Editing a minibinder against a Bacteroidota thioesterase

The target is a thioesterase family protein from Bacteroidota: MFLREFQIRVRYADTDQMGYVYYGNYATFYEIGRVESLRSLGFSYKQLEEEGVMMPVLESSSKYLGPARYDELLTIKTVIKELPKVKIRFEYEIFNEAGNLIHTGDTILAFIRKDNHRPCRAPKQILSLLSPYFS

The starting minibinder is: GSFADYLIVPIYIVERNGEKKEGLGFQKLVLYKKDAVKFVKSIFEKHPNIVEIEVKIFDSKGNLLYEKEIKDFVYGKDSELILDEIRKALN

The two are predicted to dock like this:
């Protein structure tokens, strides 16, 4: 499997008036985990664009186990468990500074051709970068 | 044309045994209004212990089409209200 960890400090913009991360804002942390994980492999969205492929989020789920507050340093663990085909699934675990699991989630993204809006297979570039983690 | 016209974002609190609360969230892209209604209905069917819910629905351009928040959620009354409001809000 492929796994990466990144730390994110909770910003004021991520929180409600009580200083807690708003439920809907965890999707931003997923995006950071996803983007940074792929960047660490050398994957760029420019390569996706050059292939004429979009990667929209089809589905996402979340479990809110505990709160996070303004200025806390969170660890986001991002996992891909299977080589993508026409979809790619990311799984997330978020830990507070004390090391407690406060959040789990996932996203399923599709590979969609830009010109006809139809599903397609994962580009060769992402497959070649990920494949060493699955053999 | 878009491969999907609606983004549905239900976020809700479930409660077990009157004391344990757990937050759950889903996001789903669908093409048709009927699929948006079907998805939200499935949340009510799968999670019989919802006590709070927020539902947002956006169009493909990110415009908010529907929003509802209920703090003391009541099945039947509130679940049917939300489904009816979604049917009216989406074209």
């Amino acid at each position: 499997m492929f796994l990466r960890e990144f730390q994110i400090r909770v910003r004021y913009a991520d929180t409600d008036q009580m200083g807690y991360v708003y439920y809907g804002n965890y999707a931003t942390f997923y995006e950071i985990g996803r983007v940074e994980s792929l960047r660490s492999l050398g994957f760029s969205y420019k390569q996706l664009e050059e292939e004429g492929v979009m990667m929209p989020v089809l589905e996402s789920s979340s479990k809110y186990l505990g709160p996070a507050r303004y200025d806390e340093l969170l660890t986001i663990k991002t996992v891909i468990k299977e080589l993508p085909k026409v979809k790619i699934r990311f799984e997330y675990e978020i830990f507070n500074e004390a090391g407690n699991l406060i959040h789990t989630g996932d996203t399923i993204l599709a590979f969609i051709r830009k010109d006809n809006h139809r599903p397609c297979r994962a580009p060769k570039q992402i497959l070649s970068l990920l494949s060493p983690y699955f053999s | 044309g878009s491969f999907a016209d609606y983004l549905i974002v239900p976020i809700y609190i479930v409660e077990r045994n009157g004391e344990k609360k757990e937050g759950l969230g889903f996001q789903k892209l669908v093409l048709y209004k009927k699929d948006a209604v079907k998805f939200v209905k499935s949340i009510f069917e799968k999670h019989p212990n919802i006590v709070e819910i927020e539902v947002k629905i956006f169009d493909s351009k990110g415009n908010l089409l529907y929003e509802k928040e209920i703090k003391d959620f009541v099945y039947g009354k509130d679940s049917e209200l939300i489904l009816d409001e979604i049917r009216k809000a989406l074209n």

All structures and binding outcomes here are predictions from computer models, not measurements.

The first design changes I to A at position 13 and is predicted to bind far more loosely than the starting binder, our initial baseline. I13, on the binder's first strand, only grazes target Y23, yet with alanine the model cannot place the binder reliably. Isoleucine suits strands, so the loss may lie in the binder's own fold.

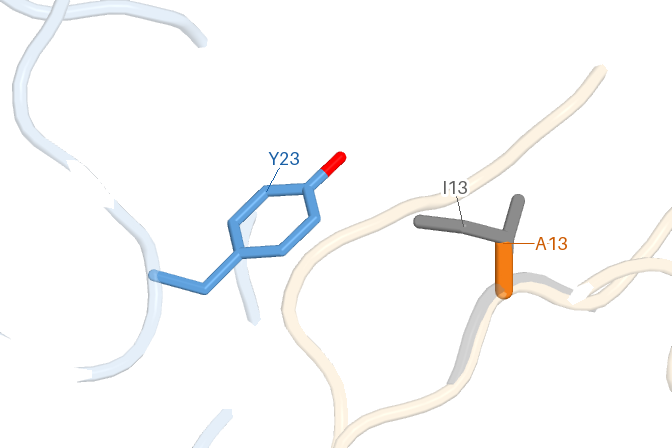
I to A at position 13 near target Y23, laid onto the baseline pose, with the old side chain gray, the new one orange and the target blue. The close-ups each come from a single predicted structure, whose polar contacts are dashed; a bond that most other predictions lack is treated as absent in the text.

Changing A to G at position 4 greatly destabilizes the modeled complex. This loop alanine has no lasting contact with the target, but the glycine version finds no convincing pose. Extra backbone flexibility is one possible cause.

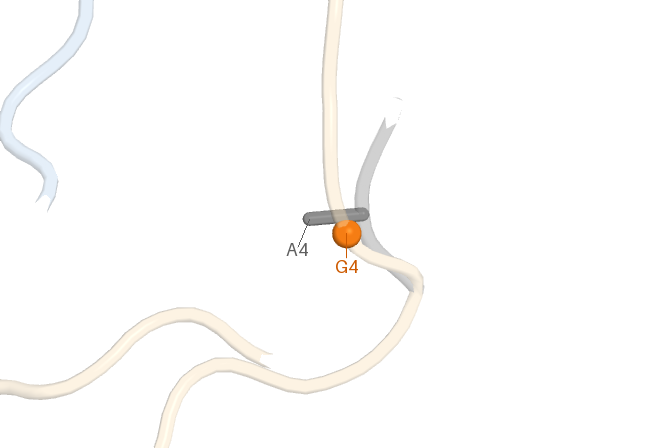
A to G at position 4, laid onto the baseline pose, with no target residue close enough to draw.

With E to N at position 22, predicted affinity is far lower. E22, on the binder's second strand, forms a salt bridge with target K63. Neutral asparagine cannot supply that charge pairing, which may be why the binder's placement becomes uncertain.

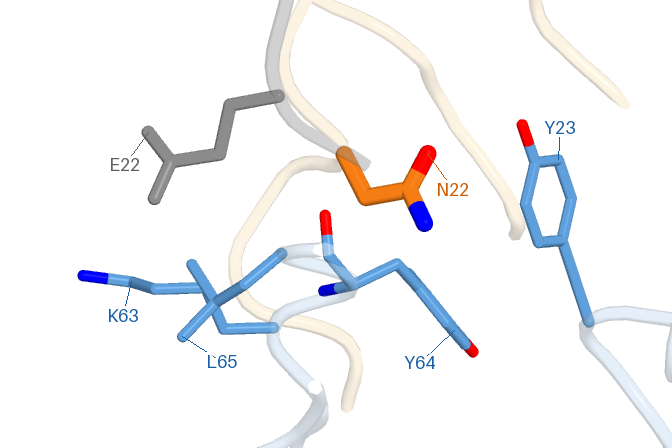
E to N at position 22, laid onto the baseline pose, with target Y23, K63, Y64 and L65.

Next comes S to Y at position 2, and binding is expected to be much looser. The small loop serine brushes target H117, whereas tyrosine leaves no dependable pose. The ring may be too bulky for this spot.

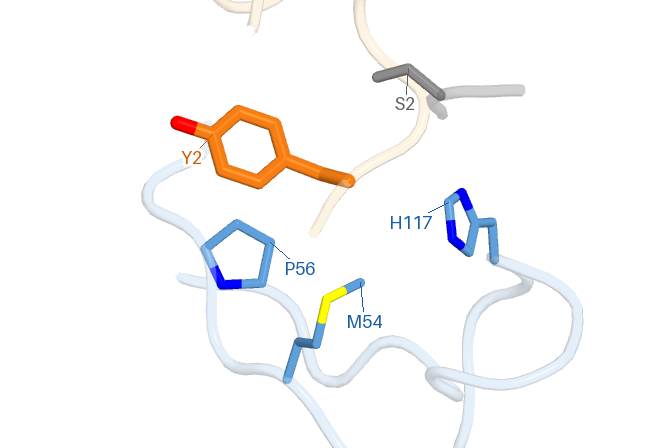
S to Y at position 2, laid onto the baseline pose, with target M54, P56 and H117.

The edit L to F at position 24 stabilizes the predicted complex. Both side chains rest against target K63 from the second strand, and the flat ring may offer a better surface for the lysine's long hydrocarbon stem. The gain comes even though binder K28 stops packing against target E59. This design becomes the baseline.

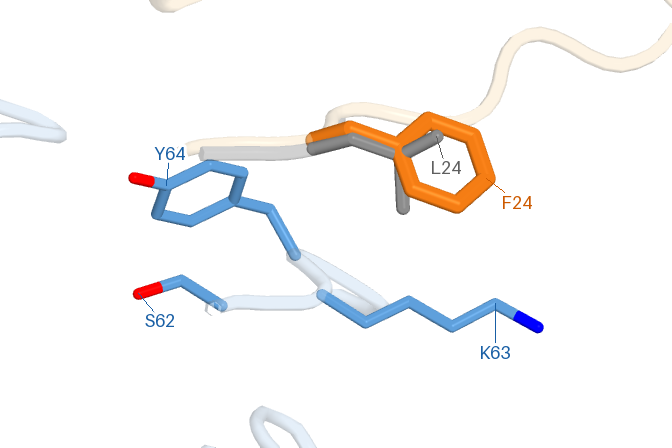
L to F at position 24, with target S62, K63 and Y64.

For E to G at position 22, computed affinity falls far below the baseline's, and no trustworthy pose emerges. E22 now only skims target K63, so a lost salt bridge cannot be the whole story. Glycine and asparagine both favor strands less than glutamate does, which might explain both results.

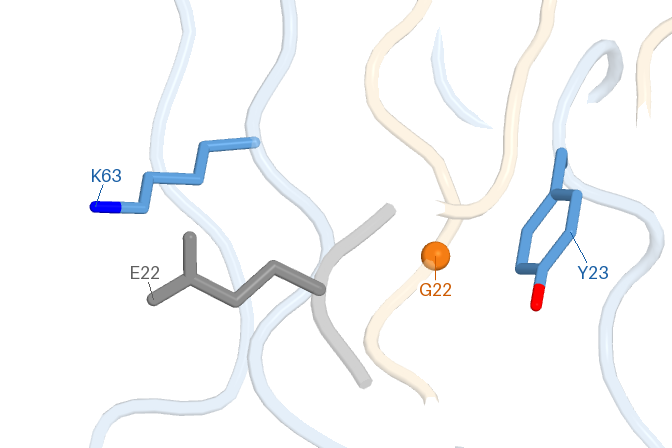
E to G at position 22, laid onto the baseline pose, with target Y23 and K63.

Swapping K to F at position 56 gives a binder predicted to be looser. The lysine, on the third strand, lightly touches target Y22, while phenylalanine makes no steady contact. A flexible polar chain may suit the tyrosine's hydroxyl better. Binder K28 regains its packing with target E59, without making up the loss.

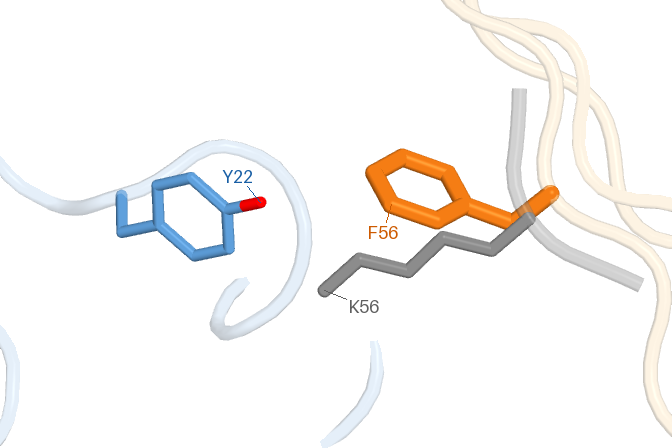
K to F at position 56, with target Y22.

Changing N to Q at position 91 leaves the modeled complex about as stable as before. Neither amide holds a target contact from this last position in the chain. Binder K28 again settles against target E59, with no apparent benefit.

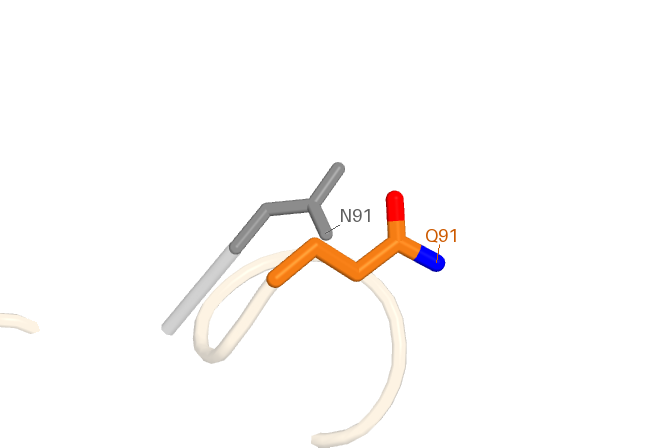
N to Q at position 91, with no target residue close enough to draw.

With K to R at position 28, affinity is expected to be far lower. K28, on the second strand, makes only glancing contact with target L58 and E59. Arginine keeps the charge, yet the model no longer docks the binder with confidence, and the contacts do not reveal why.

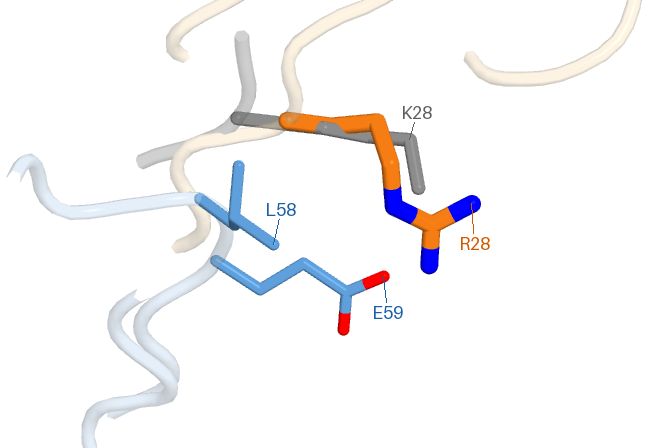
K to R at position 28, with target L58 and E59.

The design with P to K at position 48 is predicted to bind on par with the baseline. Neither residue engages the target from this loop, which probably explains the tolerance. Packing between binder K28 and target E59 reappears, but the baseline stays as it is.

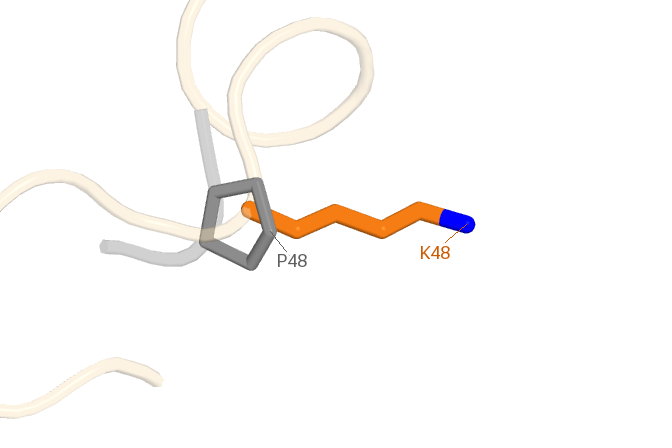
P to K at position 48, with no target residue close enough to draw.

The edit F to N at position 26 sharply destabilizes the computed complex. F26 lies against target S61 from the middle of the second strand, and with asparagine the pose is unresolved. A small polar side chain gives up the ring's packing surface and may also weaken the strand.

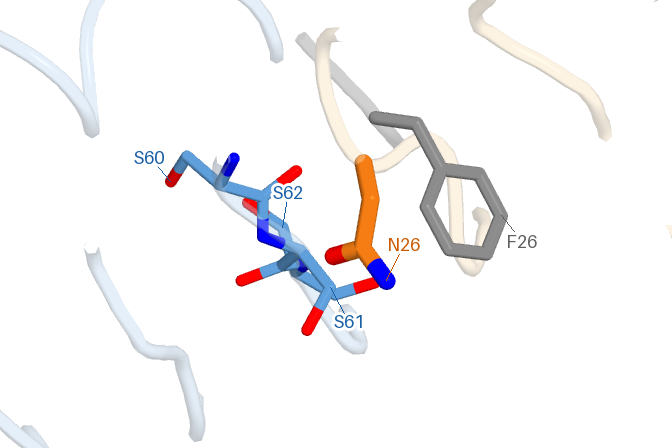
F to N at position 26, laid onto the baseline pose, with target S60, S61 and S62.

After S to T at position 2, predicted affinity is about the same. Threonine brushes target H117 just as serine does. Set beside the tyrosine result, this suggests room for an extra methyl group but not a large ring.

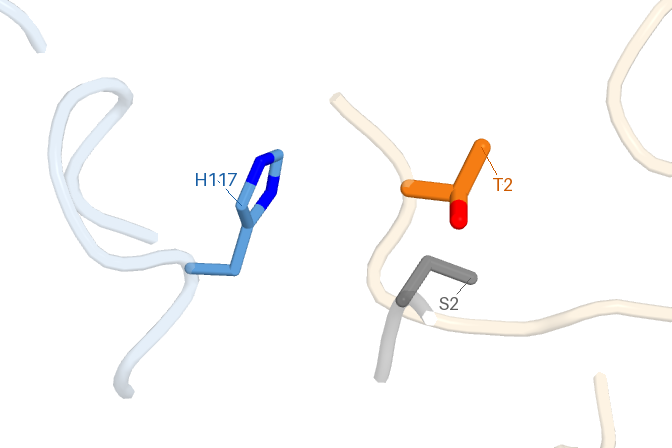
S to T at position 2, with target H117.

Changing G to P at position 23 yields a binder expected to be far looser. G23 pairs with target Y64 through a backbone hydrogen bond, and proline leaves no credible pose. Proline lacks an amide hydrogen and restricts the backbone, both plausible obstacles to strand pairing.

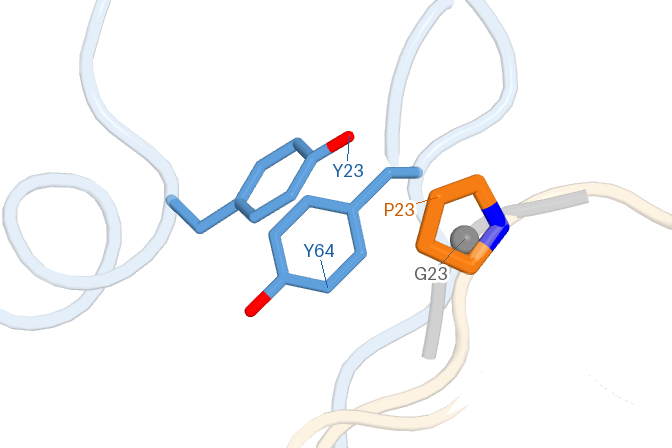
G to P at position 23, with target Y23 and Y64.

The edit G to Q at position 23 also heavily destabilizes the modeled complex. Glutamine has the amide hydrogen needed to pair with target Y64, yet the binder's placement is again unreliable. Together, the two edits suggest that this position needs glycine's small size or backbone freedom.

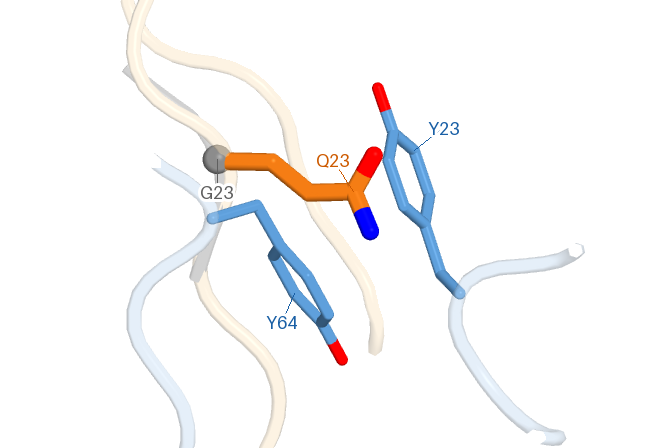
G to Q at position 23, laid onto the baseline pose, with target Y23 and Y64.

With P to A at position 10, computed affinity is far higher. Neither residue holds a target contact, but the interface shifts around this first-strand position. Binder F3 and A4 now pack against target H117, and binder Y12 takes over from I11 against target Y23, while binder F26 loses its packing with target S61. Removing proline may let the strand adopt a more regular shape and seat its neighbors better. This design, which keeps F24, becomes the baseline.

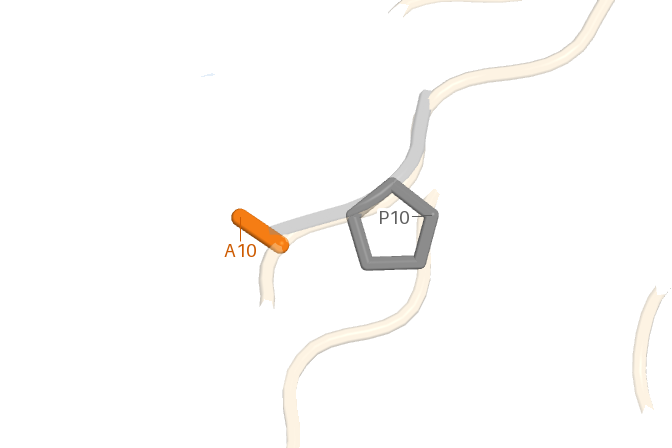
P to A at position 10, with the old binder laid onto the new pose and no target residue close enough to draw.

Next is G to K at position 25, and predicted binding is far looser. The backbone hydrogen bond to target S62 survives, and the lysine adds packing against target Y64. Binder Y12 also meets that tyrosine, and binder F26 returns to target S61. However, Y12 leaves target G24, and binder E54 loses both its hydrogen bond and its packing with target Y22. The long side chain seems to nudge the binder out of a better arrangement.

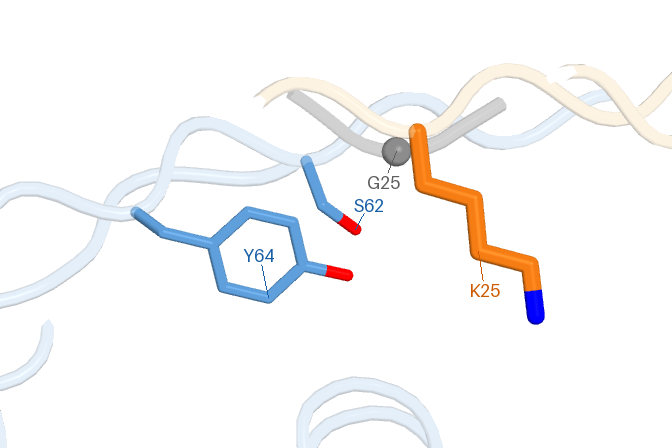
G to K at position 25, with target S62 and Y64.

Changing F to E at position 3 strongly destabilizes the predicted complex. From the opening loop, F3 nestles against target L58, I112 and H117, whereas glutamate merely grazes H117. A charged group is probably a poor partner for this largely hydrophobic patch.

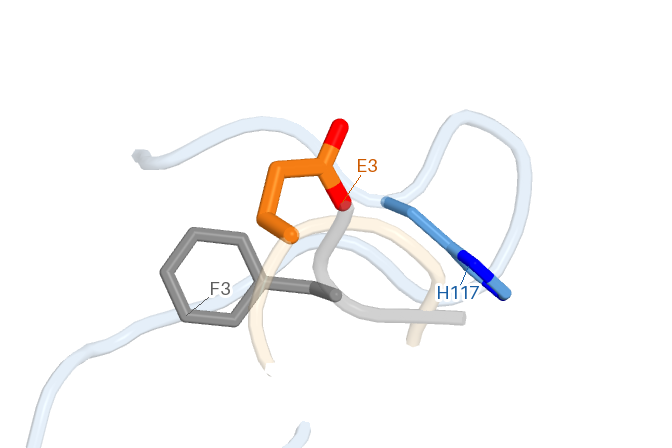
F to E at position 3, with the old binder laid onto the new pose and target H117 shown.

With F to L at position 3, modeled affinity is lower, though the drop is smaller than with glutamate. Leucine keeps target I112 and H117 but no longer packs against L58. Binder Y12 also trades target G24 for Y64, and binder E54 stops packing against target Y22. Hydrophobic character appears to help, with the larger ring covering the patch more fully.

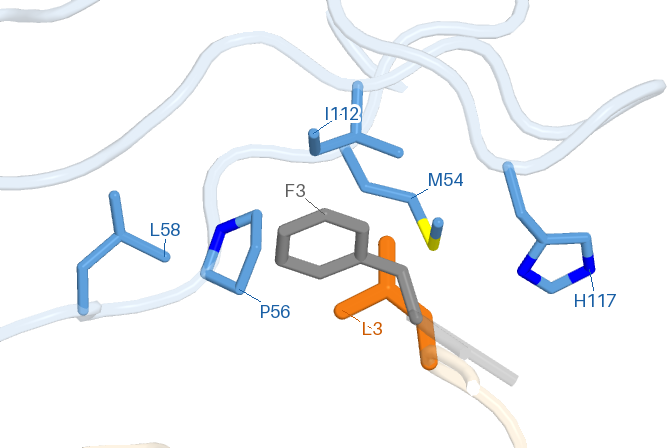
F to L at position 3, with target M54, P56, L58, I112 and H117.

The best design overall carries L to F at position 24 and P to A at position 10. It has a confidently modeled interface and is predicted to bind far better than the starting binder.

Its sequence is: GSFADYLIVAIYIVERNGEKKEGFGFQKLVLYKKDAVKFVKSIFEKHPNIVEIEVKIFDSKGNLLYEKEIKDFVYGKDSELILDEIRKALN

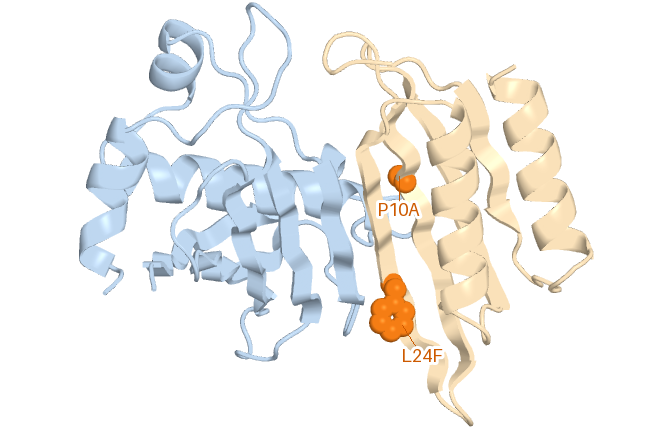
The whole final complex, with the target pale blue, the binder pale orange and the side chains that differ from the start as orange spheres.

The predictions favor a binder that pairs a strand with this target's own, with binder G23, G25, Q27 and L29 making backbone hydrogen bonds to target Y64, S62, S60 and L58, respectively. Along that strand they favor glycine at 23 and 25, an aromatic ring at 24 against target K63, and keeping E22, F26 and K28.

Around the strand, the models prefer phenylalanine at binder position 3 for the patch formed by target L58, I112 and H117, flanked by a small residue at 2 and alanine at 4. On the first strand they favor alanine over proline at 10 and isoleucine over alanine at 13, with Y12 resting against target Y23 and G24. Polar E54 and K56 complete the interface by hydrogen bonding to target Y22.

The predictions argue against filling the glycine positions, putting a negative charge at 3, or placing a bulky ring at 2 or 56. Binder positions 48 and 91 tolerate the edits tried, but a residue without a steady target contact is not automatically free to change.